The target was protein GrpE from Candidatus Tremblaya phenacola.

Target sequence: MKTNTKELKEVSPKDKPTANEEEKLKNLEEELNNIKAQEKDNMLRIKADMENIRKRTKKDIEKAHKLALERFTSELLPALDNLERALDTIDKSNQELKATIEGIELTLKTLLDITQRIGINVIDEANVSFNPNIHQAMCILETTESMSNKVITVLQKGYALNGKLIRPAMVTVSKGKHVFTEKTDSKTI

Starting minibinder sequence: GPYEEIPEGMMELLRMKDVEEALEFAEEIAEEFKEDAKNDEEISILYEILEQFIKLLAFIKELS

Co-folded model of the target and the binder:
């Protein structure tokens, strides 16, 4: 048995701290409170860091999806162009192949319609102002019209996905001739 | 996931030379992701494109 509790009750050095021991207790209590505050701040910072990581991960996934669609589109569209050109060389008066050719043409149209739901925009208008952001001039054609810098013919369709250019339209562009009038004021006298 | 695998499979189809092998491969991809397409709208659109590839390959096979 340790000591008799009545004797310890009267006052022992263990039950009554000195001024120096009381100061140490206050210093330790203050240090503990500072550690608790620091741990709370650390927890808040960790929580903020976890939220930032979660947001970045979501953005990275969305970027990967967009990049996959862009790569796919850039490979798909030249293949469709090649198939369309191949179909143009087939004799469409051949009745044995007519239904199959029409099926291919309908399927291609349906494919293009579906890609528009993903956000693909076709660049195929003629007789519009040349725009180097969406067109690539392959040829310049002189015209008797005074209008310059117009798209005359679309040689190959262009495509954009959600506003980002995947492939420019390959076009021919007008260059207006500067035509002097046959009637000149230089006739003497 | 299916967001990347379906487009990657379709790009591989574009590189295949044998129409019958491409058709079999396209049908395998379609079967693998059929249920995913029912549960996700973006996957459903990609699946629709894959179905059109299958139809296109079948028609091209008829030309051969």
């Amino acid at each position: 048995m340790k000591t008799n509790t009545k004797e310890l009750k009267e006052v022992s050095p263990k039950d009554k701290p000195t001024a120096n021991e009381e100061e140490k207790l206050k210093n330790l209590e203050e240090e503990l409170n500072n550690i608790k505050a620091q741990e709370k701040d650390n927890m808040l910072r960790i929580k903020a860091d976890m939220e930032n990581i979660r947001k970045r991960t979501k953005k990275d996934i969305e970027k990967a999806h967009k990049l996959a669609l862009e790569r796919f589109t850039s490979e798909l569209l030249p293949a469709l162009d090649n198939l369309e050109r191949a179909l143009d060389t087939i004799d469409k008066s051949n009745q044995e192949l007519k239904a199959t050719i029409e099926g291919i043409e309908l399927t291609l149209k349906t494919l293009l319609d579906i890609t528009q739901r993903i956000g693909i925009n076709v660049i195929d208008e003629a007789n519009v102002s040349f725009n180097p952001n969406i067109h690539q001039a392959m040829c310049i054609l002189e015209t008797t019209e005074s209008m310059s810098n117009k798209v005359i013919t679309v040689l190959q369709k262009g495509y954009a996905l959600n506003g980002k250019l995947i492939r420019p339209a390959m076009v021919t562009v007008s260059k207006g001739k500067h035509v002097f009038t046959e009637k000149t004021d230089s006739k003497t006298i | 996931g299916p967001y990347e695998e379906i487009p990657e499979g379709m790009m591989e189809l574009l590189r295949m030379k044998d129409v019958e092998e491409a058709l079999e491969f396209a049908e395998e991809i379609a079967e693998e992701f059929k249920e995913d397409a029912k549960n996700d709208e973006e996957i459903s659109i990609l699946y629709e494109i894959l179905e059109q590839f299958i139809k296109l390959l079948a028609f091209i096979k008829e030309l051969s």

All structures and binding outcomes described here were computed rather than measured.

## Variant 1

The first variant carried I45->L + F59->Y, both in binder helix 3. I45 had rested against target I118, and F59 against target T100, G103 and I104. The predicted consequence was strengthened binding, and this became the working design.

Both new side chains kept the same partners. Elsewhere, binder E8 gained a salt bridge to target R71, and binder L14 and L46 reached target F72 and L69 respectively, while binder F53 lost F72. These small rearrangements may explain the gain, though neither edit could be credited alone.

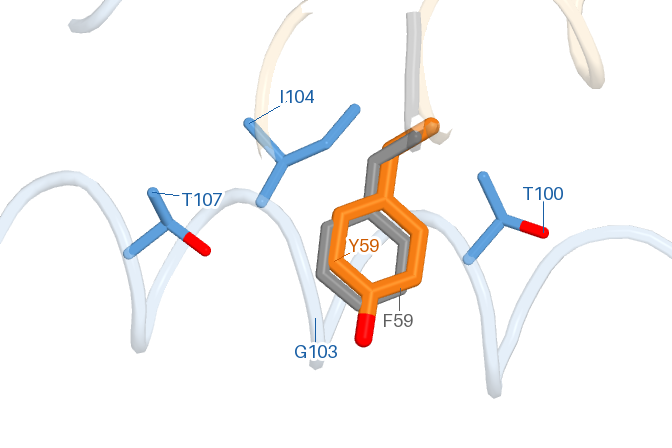
F59->Y beside target T100, G103, I104 and T107, with the old side chain gray, the new one orange and target residues blue. Here and below, any dashes link polar atoms that lie close in one sampled model; the description keeps to bonds found in a majority of the models.

## Variant 2

The binder was changed by M11->R + I49->F. M11, in helix 1, had touched target R71, F72 and E75, and I49, in helix 3, target F72, L111 and I114. What followed for predicted binding was impairment.

The binder shifted, and R11 found no lasting partner. F49 reached target T73, L76, L80, L111, I114 and T115, but the E8 salt bridge was lost. The larger ring may have displaced the binder, or arginine may have been ill suited beside the positive R71.

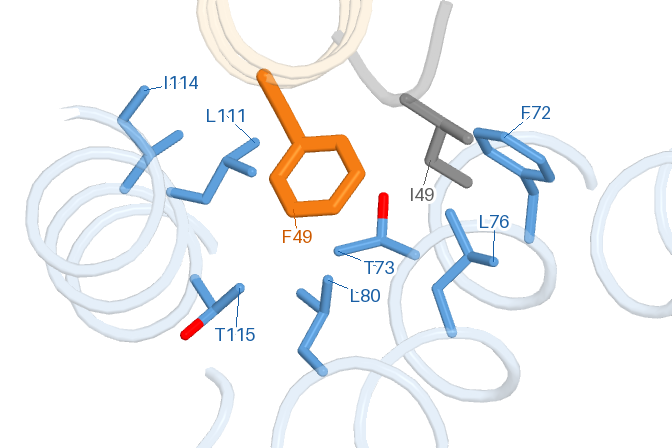
I49->F among target F72, L76, L80, L111 and I114, with the old binder overlaid on the new pose.

## Variant 3

L46->T + L56->W altered two helix 3 leucines, the first lying against target L69 and F72, the second against target L83, I104 and T107. Given these edits, predicted binding dropped.

The binder adopted a different pose, with T46 on target L69 and I118, and W56 on target T107, T110 and L111. Tryptophan was perhaps too large for the leucine site, while threonine offered less nonpolar surface.

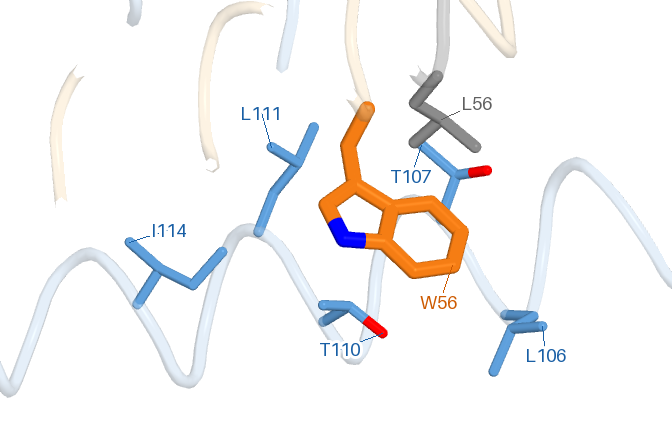
L56->W near target T107, T110 and L111, with the old binder overlaid on the new pose.

## Variant 4

Next came R15->M + Q52->R. Binder R15, in helix 1, had only grazed target E75, while Q52, in helix 3, lay against target T110 and L111. Predicted binding worsened greatly.

The model could not place the binder reliably, leaving no contacts to interpret. Possible causes were the loss of a positive charge near E75 and the arrival of one beside the nonpolar L111.

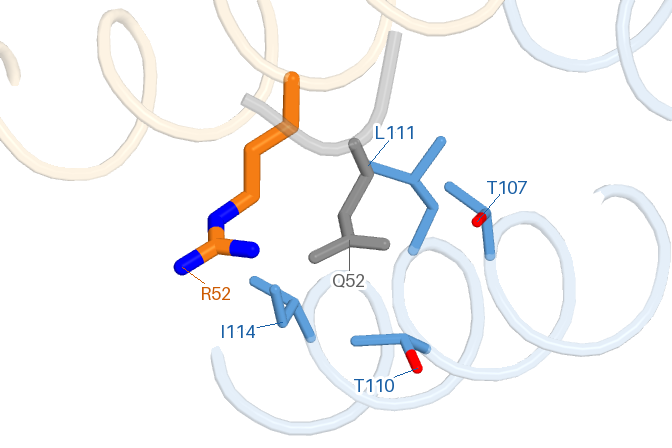
Q52->R near target T107, T110, L111 and I114.

## Variant 5

L14->V + E48->A shortened two binder side chains. L14, in helix 1, had spanned target F72, E75 and L76, and E48, in helix 3, had formed a salt bridge with target R117. Once these edits were made, the binder was expected to grip far more loosely than the working design.

V14 reached only L76, and A48 touched target I114 with no salt bridge. Binder L46 also lost target L69 and F72. Thinner coverage of the hydrophobic surface around F72 plausibly contributed.

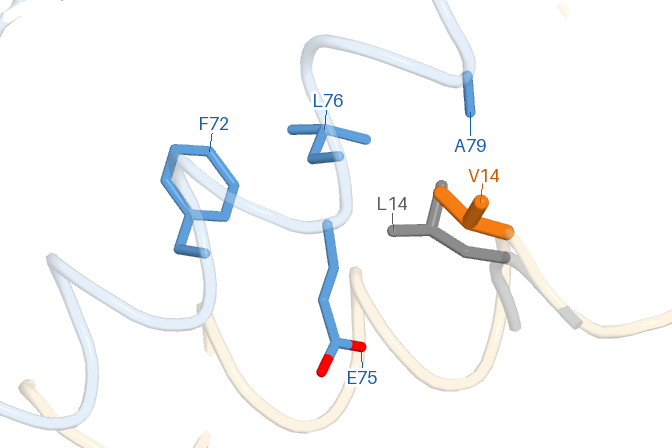
L14->V beside target F72, E75, L76 and A79.

## Variant 6

In R15->H + I49->T, the edited binder residues were the arginine at the edge of target E75 and the isoleucine set among target F72, L111 and I114. The computed consequence was severely weakened binding.

No dependable complex emerged. Threonine is branched like isoleucine but would bring a hydroxyl into a hydrophobic cluster, and mostly neutral histidine would offer E75 little attraction. Either could have been responsible.

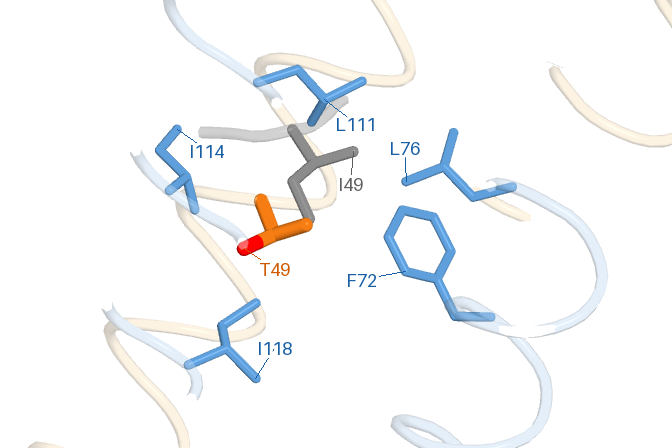
I49->T among target F72, L76, L111, I114 and I118.

## Variant 7

The binder was changed by R15->L + L45->Y, where R15 had brushed target E75 and L45 had met target I118. What followed in the prediction was major impairment.

L15 made no persistent contact, and Y45 still touched I118. Binder M11 and L14 both lost target F72, and binder L46 lost target L69, suggesting a disturbed fit. All three replacements of R15 had accompanied large losses, hinting that its charge mattered, although each came with a second edit.

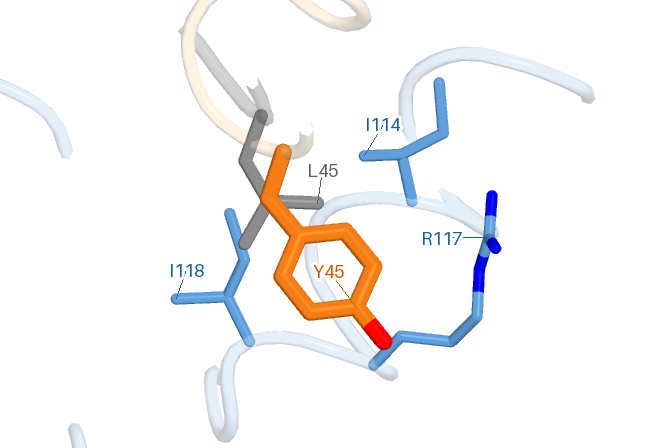
L45->Y near target I114, R117 and I118.

## Variant 8

Y3->F + Q52->D replaced the helix 1 tyrosine that leaned on target H65 and the helix 3 glutamine beside target T110 and L111. Predicted binding, given this pair, fell steeply.

The binder's placement was uncertain. Phenylalanine removed only a hydroxyl, whereas aspartate shortened position 52 and charged it. Together with variant 4, this suggested that charge was unwelcome near L111, though neither variant isolated that position.

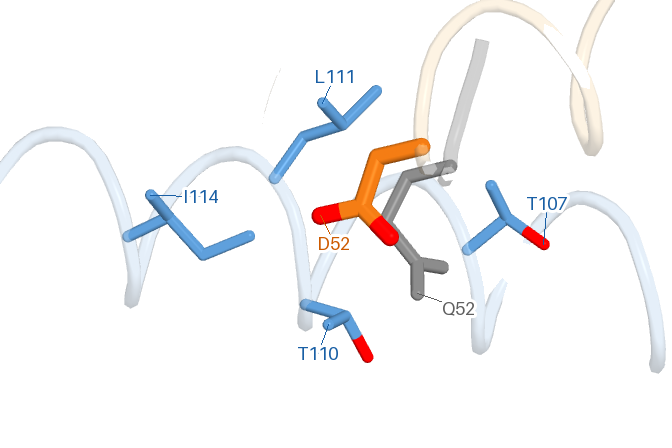
Q52->D near target T107, T110, L111 and I114, with the variant overlaid on the earlier design's pose.

## Variant 9

L14->F + E62->Y introduced two aromatic rings. Binder L14 had contacted target F72, E75 and L76, and E62, near the end of helix 3, had hydrogen-bonded to target T100. Binding was modelled as much worse.

The calculation settled on no trustworthy arrangement. Since variants with a smaller and a larger residue at position 14 both fared badly, that site may have been closely matched to leucine.

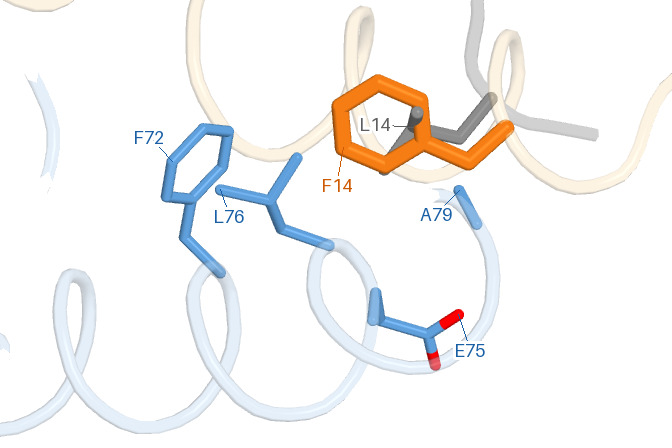
L14->F beside target F72, E75, L76 and A79.

## Variant 10

The edits were P7->I + F53->Y. Binder P7, in helix 1, had sat against target A68, and F53, in helix 3, against target L76. With them made, the binder was predicted to grip far more tightly, and this became the working design.

I7 still touched A68, while Y53 had no consistent partner. Binder E48 gained target I114 and binder I49 gained target I118, but binder L46 lost target L69. These contacts hardly explained so large a gain. Replacing proline, which lacks a backbone amide hydrogen, may have steadied helix 1, but the two edits were not separated.

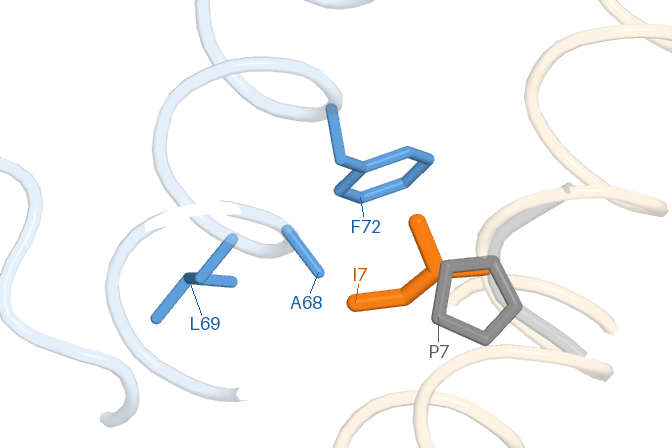
P7->I near target A68, L69 and F72.

## Variant 11

Y3->A + E4->Q altered the start of binder helix 1, where Y3 had rested on target H65 and E4 had skimmed target A64, H65 and A68. The predicted consequence was greatly weakened binding.

A3 still reached H65, Q4 held no regular contact, and binder L45 lost target R117. A methyl group covers much less of a histidine than an aromatic ring does, which may account for part of the loss.

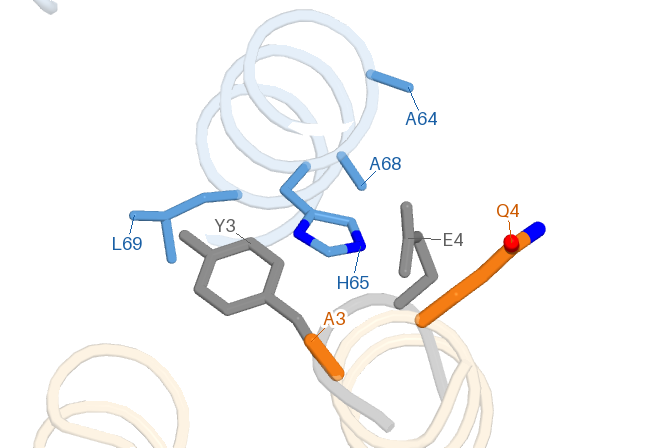
Y3->A + E4->Q near target A64, H65, A68 and L69.

## Variant 12

The binder was changed by E48->W + E62->R. E48 had touched target I114 and paired with target R117, and E62 had hydrogen-bonded to target T100. Severe impairment of binding followed in the model.

No credible binding pose was found. The pair removed two negative charges from helix 3 and added a bulky ring and a positive charge, so crowding and altered electrostatics were both possible causes.

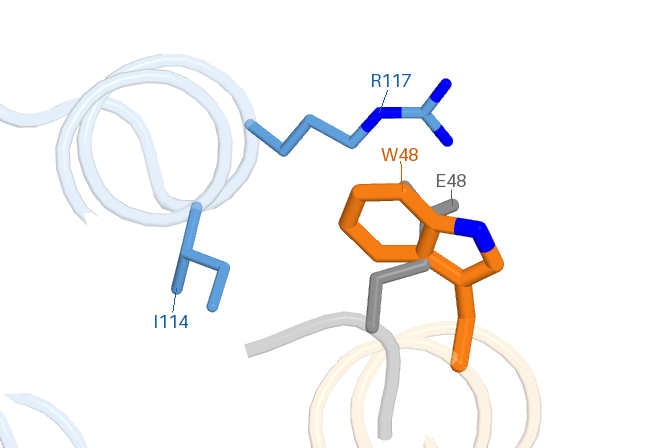
E48->W beside target I114 and R117.

## Variant 13

M11->I + Y59->F edited the binder methionine lying across target R71, F72 and E75, and restored the original ring beside target T100, G103 and I104. Given these edits, predicted binding rose, and the variant became the working design.

Both positions kept their partners, so the contacts did not explain the gain. Isoleucine is less flexible than methionine and may have lost less freedom on binding. Either ring at position 59 could lie over G103, where the missing side chain leaves room.

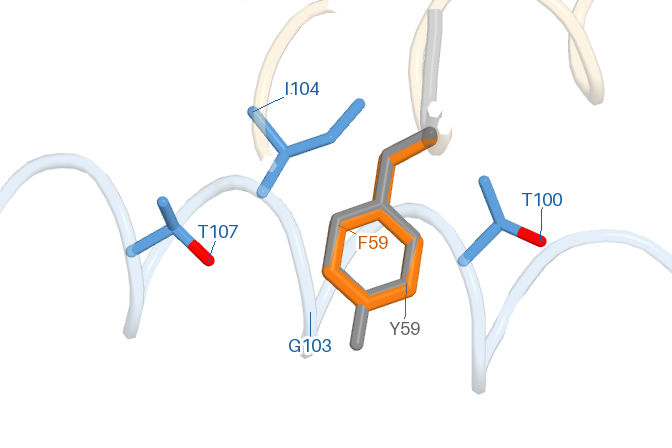
Y59->F beside target T100, G103, I104 and T107.

## Variant 14

In I7->L + E48->D, binder I7 had touched target A68, and E48 had met target I114 and formed the salt bridge with R117. Predicted binding held, and the working design was retained.

L7 reached target L69 and F72 as well as A68, while the shorter D48 kept I114 but lost the salt bridge. Binder E42 lost a hydrogen bond to target H65, and binder L46 lost F72. Gains and losses may have cancelled, and the salt bridge appeared dispensable here.

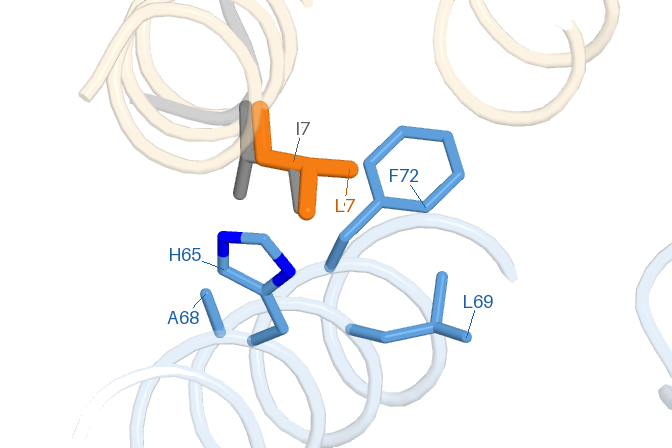
I7->L near target H65, A68, L69 and F72.

## Variant 15

F59->Y + E62->F altered the binder ring over target T100, G103 and I104, and the glutamate hydrogen-bonded to T100. Once they were made, the binder was expected to grip about as tightly as the working design, which stayed unchanged.

Y59 kept the same partners, and F62 only brushed T100. The hydrogen bond thus seemed inessential. Tolerance of a ring here also pointed toward L14->F as the likelier problem in variant 9.

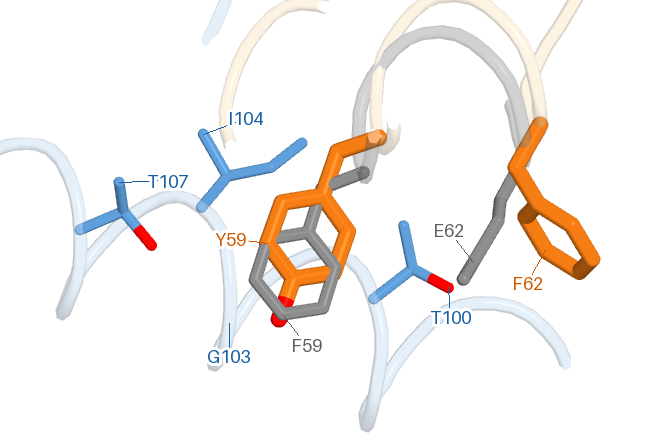
F59->Y + E62->F near target T100, G103, I104 and T107.

## Variant 16

The pair I11->M + E48->Q replaced binder I11, against target R71, F72 and E75, and binder E48, against target I114 and R117. The computed consequence was preserved binding, and neither edit was carried forward.

M11 covered the same residues, and Q48 kept I114 while exchanging the salt bridge for a hydrogen bond to R117. A neutral polar side chain apparently sufficed there, and any advantage of isoleucine at position 11 remained unproven.

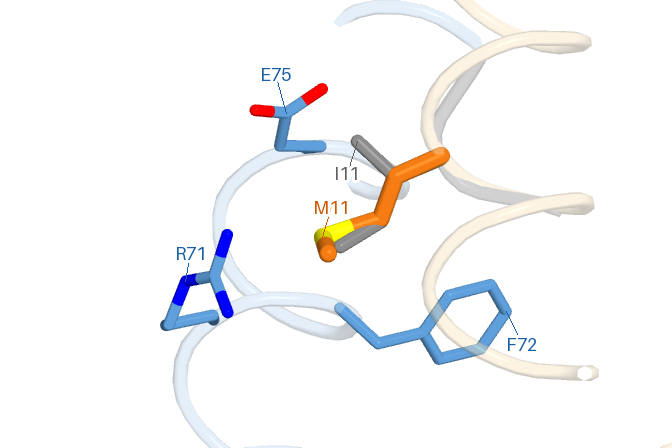
I11->M beside target R71, F72 and E75.

## Variant 17

The binder was changed by I7->M + L63->H. I7 had contacted target A68, and L63, at the end of helix 3, target L97 and T100. What followed was a large predicted impairment.

M7 reached target A68, L69 and F72, as the tolerated L7 had. H63 kept only L97, and binder E62 lost its hydrogen bond to T100. The polar histidine was therefore the likelier cause, perhaps loosening this end of the interface.

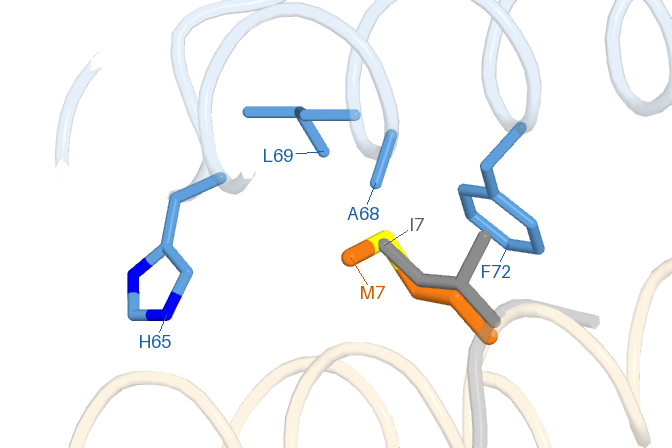
I7->M near target H65, A68, L69 and F72.

## What the target wanted from a binder

The best design overall was variant 13, predicted to bind far better than the start through a confidently modelled interface. It differed from the start by P7->I + M11->I + I45->L + F53->Y.

Final sequence: GPYEEIIEGMIELLRMKDVEEALEFAEEIAEEFKEDAKNDEEISLLYEILEQYIKLLAFIKELS

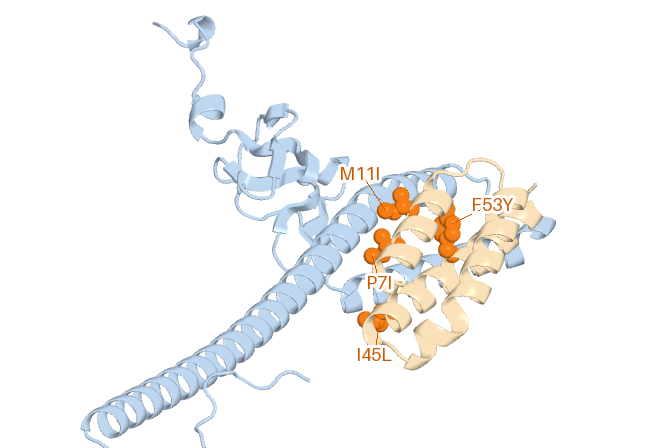
The whole final complex, with the target pale blue, the binder pale orange and side chains that differ from the start as orange spheres.

The predictions favored binder helices 1 and 3 covering the target's hydrophobic helical surface with moderately sized nonpolar side chains. Binder M10, I11, L14, L46 and I49 converged on target F72, with I49 also reaching L111, I114 and I118, and L45 adjoining I118. Farther along, binder L56, F59 and L63 covered the target stretch from L97 to T107. Either phenylalanine or tyrosine suited position 59, and isoleucine or leucine suited position 7.

Around this core, the predictions favored keeping binder Y3 against target H65, neutral Q52 beside target L111, and E8 and R15 paired with target R71 and E75 respectively. Binder position 48 accepted glutamate, aspartate or glutamine, and position 62 could do without its hydrogen bond.

Since edits always came in pairs, the cautions were inferences. The predictions argued against resizing binder L14, adding large rings at positions 45, 48, 49 or 56, placing charge at 11 or 52, putting polar residues at 46, 49 or 63, and giving up R15 or the ring at position 3.